# Shaping a minibinder against a DUF1380 protein

The target, a DUF1380 domain-containing protein from Erwiniaceae: MYGTVNTLCARLLQRHNADEMISLIIWTKEDVLAVLDDDSVTEAQAAEILAQIEGIDGYHEYGVGEETLRAMLENVRESARAEREVRVTAGTLERIARLAGEYIRREEAEGGEGAARRHFPLELDALEAVRKLVM

The starting minibinder, 93 residues long: GRDEALRTAEELKRLIRKIKDRRLRHAALVVLEQTTNKFENGRISPGHFYESLVRIAESLLDRLRRRGADDDDIRVAREVERYARAAYRRFLR

In silico complex, binder last:
Amino acid sequence: MYGTVNTLCARLLQRHNADEMISLIIWTKEDVLAVLDDDSVTEAQAAEILAQIEGIDGYHEYGVGEETLRAMLENVRESARAEREVRVTAGTLERIARLAGEYIRREEAEGGEGAARRHFPLELDALEAVRKLVM
Amino acid sequence: GRDEALRTAEELKRLIRKIKDRRLRHAALVVLEQTTNKFENGRISPGHFYESLVRIAESLLDRLRRRGADDDDIRVAREVERYARAAYRRFLR
């Protein structure tokens, strides 16, 4: 479970008898930062990782090790990079679009009509959008 | 289509759980769940989903080898890789 202290306290009382003996392993943003021990990790990245810990299968049984937090950090960073806007020349983008178009034609030749849409719908949408801008 | 892709991910989770190295097992399961969530939310294409499953299997095997994992874990990780590659080949047909 993930949330504010007040929310989690309420949820514990809903799931457990007040006299039930339990053991808790509590993670904070500071714990994520400490395990990663990497000055380049921002508090925002650590907070996003923290929010995702609840979804980890078996984390209560096995704990969360450095290898797991590294994988989560890389995923968070990849998502952030993908959302960045960058400036590219139209010529550079056009060259990339032509190569992508060759790949799409090859997919259609090998997989038959509709293969590109089935396999890579998001990339085909992106290619179409780029073509409207530069071609 | 989508149902088969999700069944592939569930079978990979089942196979990965046989890995005895707890930290590498757990890391692989985390990456697999993150990747599956991206696919379910429409963030990655089916082709890239299957490519990612293969990469997860390859990374797990490579990391187990670097840690000197026993033969049982290597055998299971190779099975994970074979299953992921077979699923991708079927998808591309």
């Amino acid at each position: 479970m993930y949330g504010t202290v007040n929310t989690l306290c309420a949820r514990l009382l809903q799931r457990h008898n007040a006299d039930e003996m339990i053991s808790l392993i509590i993670w904070t943003k500071e714990d994520v930062l400490a395990v990663l021990d990497d000055d380049s990790v921002t508090e925002a990245q650590a907070a996003e990782i923290l929010a995702q810990i609840e979804g980890i299968d078996g984390y209560h049984e096995y704990g969360v090790g450095e290898e797991t937090l590294r994988a989560m950090l890389e995923n968070v960073r990849e998502s952030a990079r993908a959302e960045r806007e960058v400036r590219v020349t139209a010529g550079t983008l056009e060259r990339i679009a032509r190569l992508a178009g060759e790949y799409i034609r090859r997919e259609e030749a090998e997989g038959g009509e509709g293969a590109a849409r089935r396999h890579f719908p998001l990339e085909l949408d992106a290619l179409e959008a780029v073509r409207k801008l530069v071609m | 289509g989508r149902d088969e892709a999700l069944r592939t991910a569930e079978e990979l989770k089942r196979l990965i759980r046989k890995i005895k190295d707890r930290r590498l097992r757990h890391a692989a399961l985390v990456v697999l769940e993150q990747t599956t969530n991206k696919f379910e939310n429409g963030r990655i294409s089916p082709g890239h989903f299957y490519e990612s499953l293969v990469r997860i299997a390859e990374s797990l095997l490579d990391r187990l080898r670097r840690r000197g994992a026993d033969d049982d874990d290597i055998r299971v990780a190779r099975e994970v890789e074979r299953y992921a590659r077979a699923a991708y080949r079927r998808f591309l047909r």

The site has two parts. Binder helix 2 lies along the target's Ile56, Asp57, Tyr62, Glu67, Thr68, Met72 and Asn75. The following loop, the start of helix 3 and the end of helix 4 meet target residues His119 through Glu123.

Nothing here is tested at the bench: every structure and every change in binding comes from a model. Each mutant carries swaps in the binder and is compared with the incumbent, the best design so far.

## The two ends of the site

Binder Arg23, early in helix 2, only grazes the target's Glu67. With Arg23Asp, predicted binding is about the same. The aspartate rests against Glu67, apparently tolerating its like charge, while binder Arg17 loses its salt bridge to target Asp57.

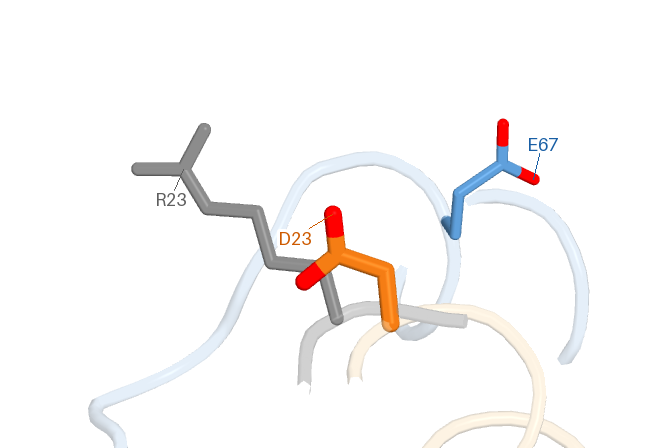
Arg23Asp beside target Glu67, with the old side chain in gray, the new one in orange and target residues in blue. Dashes in these pictures mark polar contacts in a single prediction; the text goes by what most predictions agree on, which may be fewer bonds.

The next mutant pairs Ala27Phe with Gly47Asp. Ala27 sits against the target's Glu67, and Gly47, in helix 3, shares a backbone hydrogen bond with target His119. Predicted binding is weaker, and the model cannot place the binder reliably. Both swaps add bulk at close contacts, so crowding at either could be responsible.

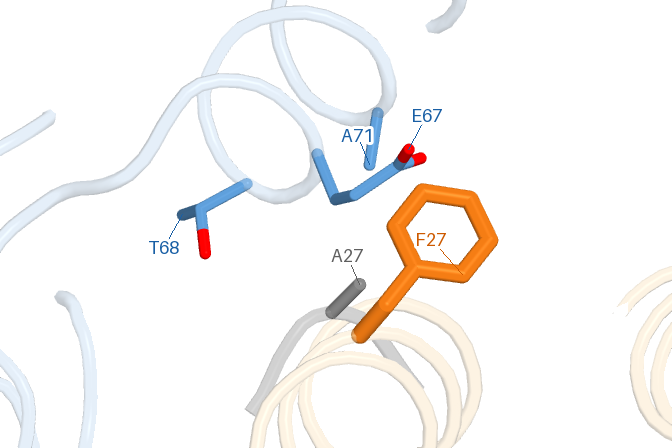
Ala27Phe with target Glu67, Thr68 and Ala71.

Ser45His replaces a loop serine that touches the target's Phe120 and hydrogen-bonds to Glu123 and the Leu122 backbone. This makes no real difference to predicted binding. The binder shifts and the histidine leans on Leu122, so new packing may offset the lost hydrogen bonds.

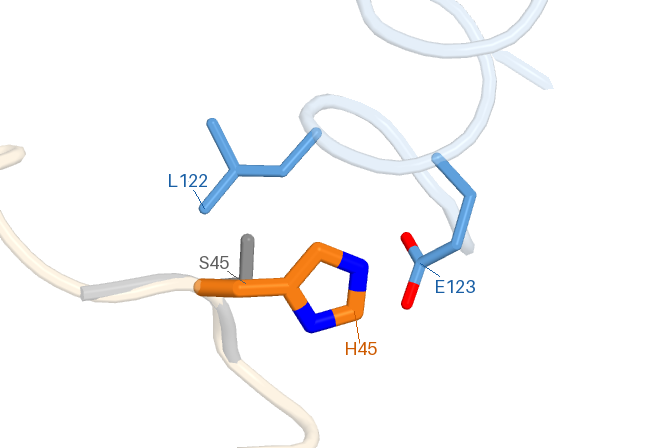
Ser45His near target Leu122 and Glu123, with the old binder overlaid on the new pose.

Arg25Ala trims a helix 2 side chain that brushes the target's Tyr62. Predicted binding holds level. Alanine has no lasting contact with the target, which suggests the arginine contributes little.

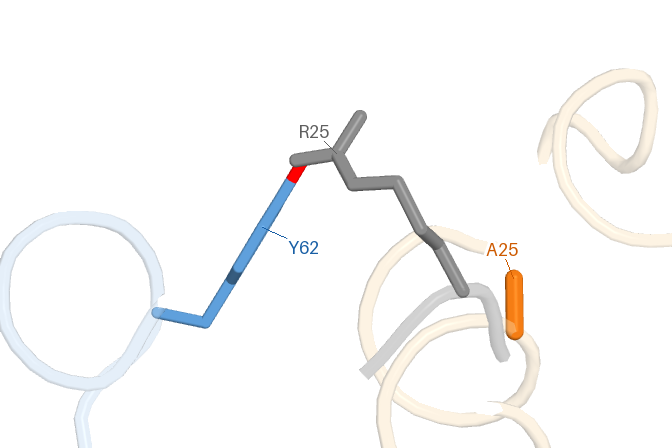
Arg25Ala beside target Tyr62.

In helix 1, Arg17Trp removes the salt bridge to target Asp57. Again, predicted binding hardly moves. The tryptophan finds no regular partner, so this ion pair looks dispensable, as solvent-exposed ones often are.

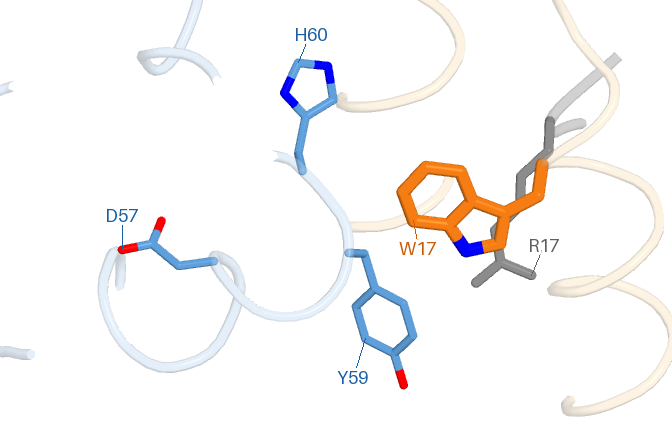
Arg17Trp with target Asp57, Tyr59 and His60.

Ala27Leu enlarges the side chain lying against the target's Glu67, and predicted binding is essentially unchanged. Leucine still meets Glu67, but the binder moves: its Arg23 gains a salt bridge to Glu67, while its His26 loses contact with target Ile56 and Asp57. The extra bulk seems to trade one set of contacts for another.

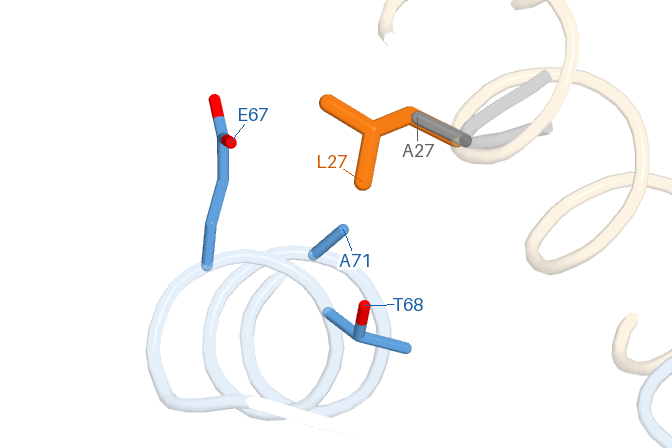
Ala27Leu near target Glu67, Thr68 and Ala71, with the old binder overlaid on the new pose.

Ile44Val alters a loop residue that skims the target's Leu122, and Gly47Ala accompanies it at the backbone bond to His119. The pair leaves predicted binding where it was. Valine remains peripheral, and alanine gives up the hydrogen bond but touches target Phe120, perhaps an even exchange. The starting design is still the incumbent.

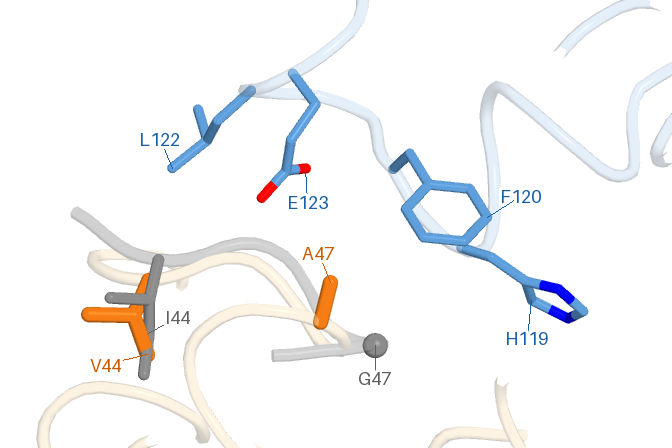
Gly47Ala and Ile44Val with target His119, Phe120, Leu122 and Glu123.

## The middle of helix 2 and the loop beyond

Binder Val30 nestles against the target's Ile56 and Thr68. Val30Ile brings no appreciable change in predicted binding. Isoleucine keeps Ile56 but not Thr68, so its extra carbon seems to add no useful burial.

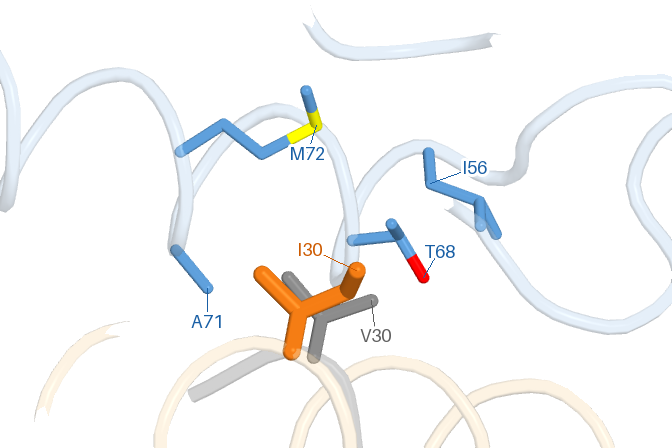
Val30Ile among target Ile56, Thr68, Ala71 and Met72.

One turn along, Gln34Phe replaces a polar side chain lying on the target's Met72 and Asn75. Predicted binding is stronger, and this mutant becomes the incumbent. Phenylalanine has the same partners, so the likely difference is the quality of the fit: a flat, nonpolar ring suits methionine and buries no amide that would rather be in water.

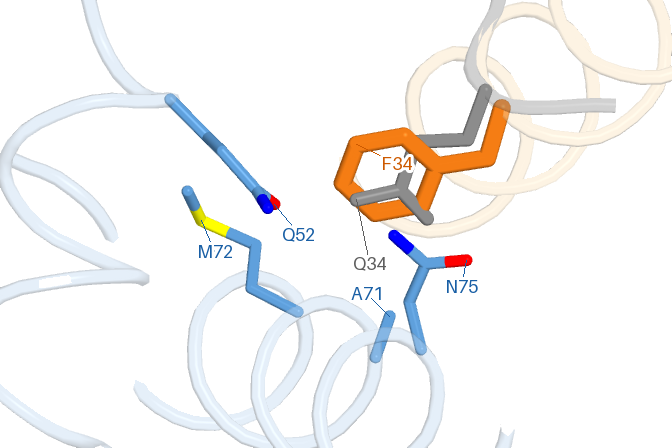
Gln34Phe with target Gln52, Ala71, Met72 and Asn75.

Phe34Leu exchanges that ring on Met72 and Asn75 for a branched chain, while Leu24Ala shortens a helix 2 residue at the fringe of target Glu67. Predicted binding is far weaker, with no trustworthy docked structure. Losing the ring is a plausible cause, but Leu24 may also support the binder's fold, and this mutant cannot separate the two.

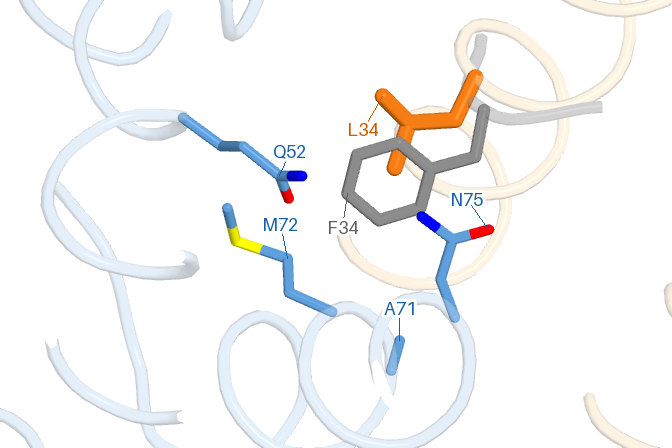
Phe34Leu with target Gln52, Ala71, Met72 and Asn75.

Glu33Gln neutralizes a helix 2 residue with no persistent target contact. Predicted binding stays much the same, and the swap is set aside. The glutamine also fails to engage the target in this design.

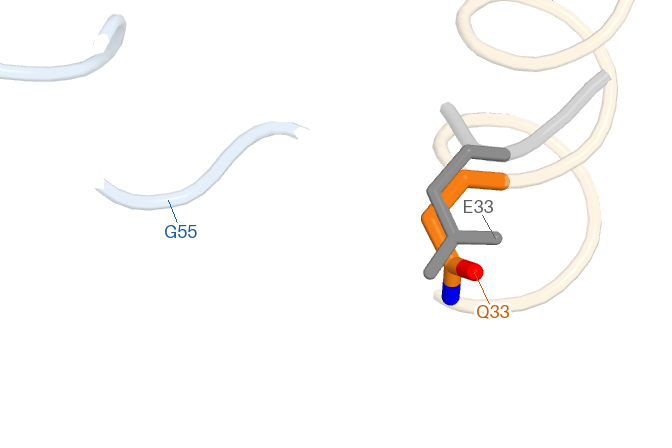
Glu33Gln near target Gly55.

Ile44Phe comes together with Pro46Lys. Ile44 lightly touches the target's Leu122, and Pro46, at the start of helix 3, packs against target Pro121. The result is much weaker predicted binding, and the binder's placement becomes uncertain. Lysine may sacrifice proline's rigidity and snug fit, or phenylalanine may disturb the loop.

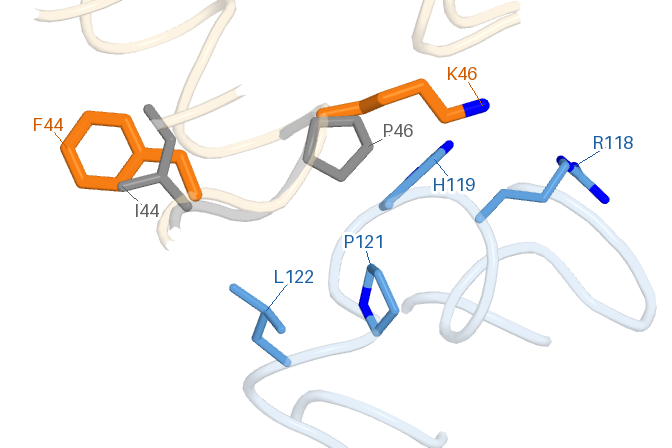
Ile44Phe and Pro46Lys near target Arg118, His119, Pro121 and Leu122, with the mutant overlaid on the earlier pose.

## Around the target's Glu67

Arg23Asp returns, now alongside Arg25Met. In the incumbent, Arg23 grazes the target's Glu67 and Thr68, and Arg25 makes no consistent contact. Together they give stronger predicted binding, and both are carried forward.

Asp23 lies against target Gly65 and Glu67 and hydrogen-bonds to the backbone of Glu66, Glu67 and Thr68, as well as to the Thr68 side chain. Met25 stays clear of the target. A short carboxylate is well suited to capping exposed backbone NH groups at the start of a helix, which may be happening here. Yet Arg23Asp alone was neutral before Phe34 arrived, so the gain cannot be assigned to it alone.

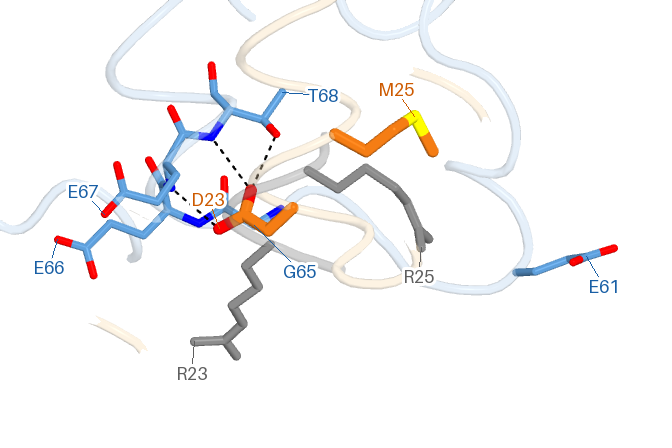
Arg23Asp and Arg25Met with target Glu61, Gly65, Glu66, Glu67 and Thr68.

The next swaps are Ala27Gly and Ile44Lys. Ala27 touches the target's Glu67 and hydrogen-bonds through its backbone to Thr68, while Ile44 sits at the edge of Leu122. Predicted binding strengthens, making this the new incumbent.

Gly27 only skims target Glu67, Thr68 and Ala71, and Lys44 remains marginal. Binder Met25 and His26 now lean on target Tyr62, though Asp23 loses its bonds to Thr68 and sits near Glu67's like charge. Glycine may let the helix settle differently, or lysine may suit the loop beside an acidic target. The contacts do not decide between them.

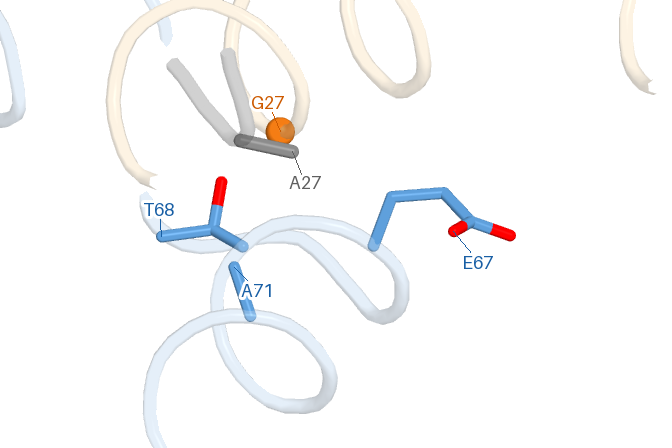
Ala27Gly facing target Glu67, Thr68 and Ala71.

Arg22Gly removes a helix 2 side chain resting on the target's Tyr62, and Arg63Met removes a salt bridge from helix 3 to target Glu67. Predicted binding is comparable, so the incumbent stays. Gly22 loses touch with the target and Met63 scarcely reaches Glu67, suggesting that neither arginine is essential.

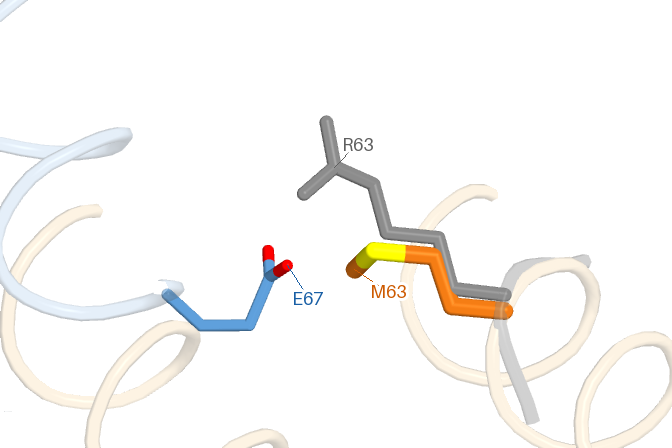
Arg63Met beside target Glu67.

## His119 and the Gly55–Asp57 stretch

Phe91Tyr adds a hydroxyl to the helix 4 ring that lies against the target's His119. There is no clear change in predicted binding, and the swap is not kept. Tyrosine preserves the packing and hydrogen-bonds to His119, but an exposed bond may only replace one made to water.

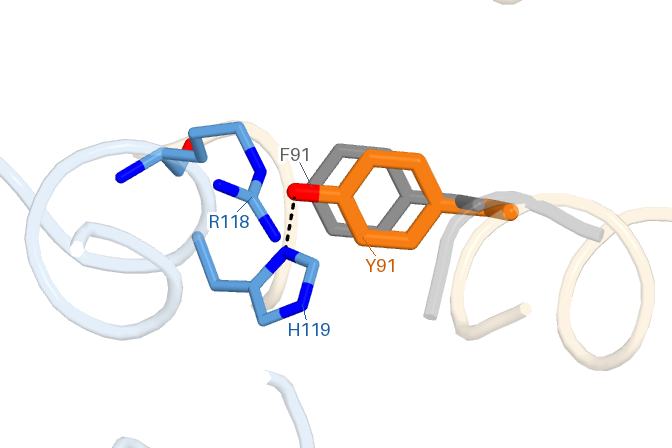
Phe91Tyr with target Arg118 and His119.

Glu33Gln is tried again, with Glu33 still lacking a stable target partner. This time predicted binding is stronger, and the swap is kept. Gln33 packs against target Asp57 and hydrogen-bonds to the backbone of Gly55 and Asp57. An amide can donate to backbone carbonyls, as a charged glutamate cannot, and it avoids repelling Asp57. Since the same swap was neutral earlier, the intervening changes have probably brought this stretch within reach.

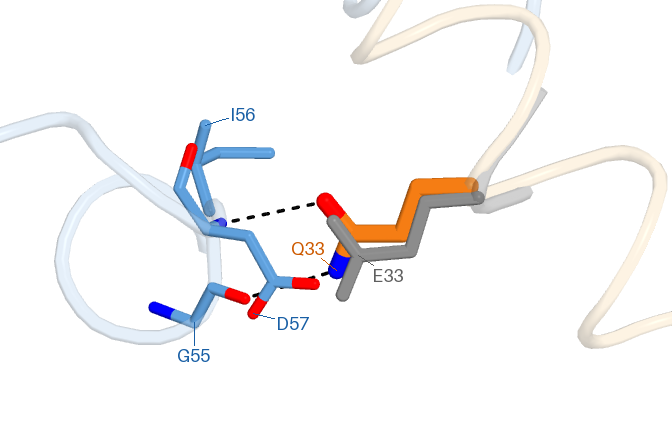
Glu33Gln with target Gly55, Ile56 and Asp57.

## The interface as a whole

The best design overall carries Arg23Asp, Arg25Met, Ala27Gly, Glu33Gln, Gln34Phe and Ile44Lys. Its predicted binding is far stronger than the starting design's, and its interface is modelled with confidence.

Its sequence: GRDEALRTAEELKRLIRKIKDRDLMHGALVVLQFTTNKFENGRKSPGHFYESLVRIAESLLDRLRRRGADDDDIRVAREVERYARAAYRRFLR

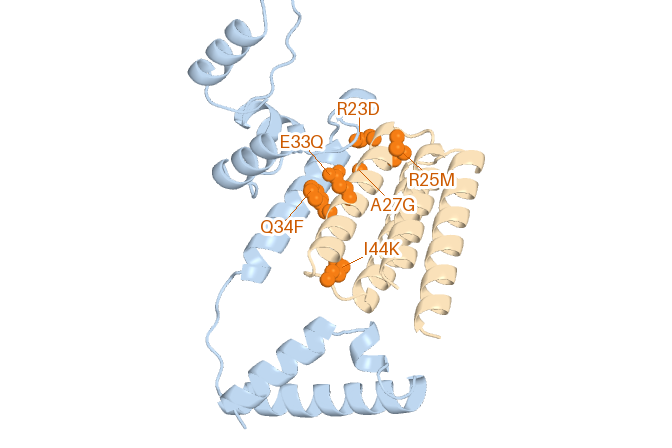
The final complex, with the target in pale blue, the binder in pale orange and side chains that differ from the start as orange spheres.

The predictions favor a helix 2 with a nonpolar center: an aromatic ring at binder position 34 over the target's Ile56, Met72 and Asn75, and valine or isoleucine at 30. Around it they favor polar groups that reach the target's backbone, namely Asp23 at Glu66 and Glu67, His26 at Asp57 and Gly63, and Gln33 at Gly55 and Asp57. The benefit of the swaps at 23 and 33 appears only in combination with other changes. Glycine at 27, methionine at 25 and lysine at 44 belong to the favored set, though none is tested alone.

At the target's His119–Glu123 patch, the best design retains Ser45, Pro46, Gly47, His48, Phe91 and Leu92, combining compact residues in close with nonpolar packing on His119. The salt bridges from binder positions 17 and 63 appear optional. The combinations to avoid, on these predictions, are bulky replacements at both 27 and 47, smaller side chains at both 24 and 34, and phenylalanine at 44 together with lysine in place of Pro46.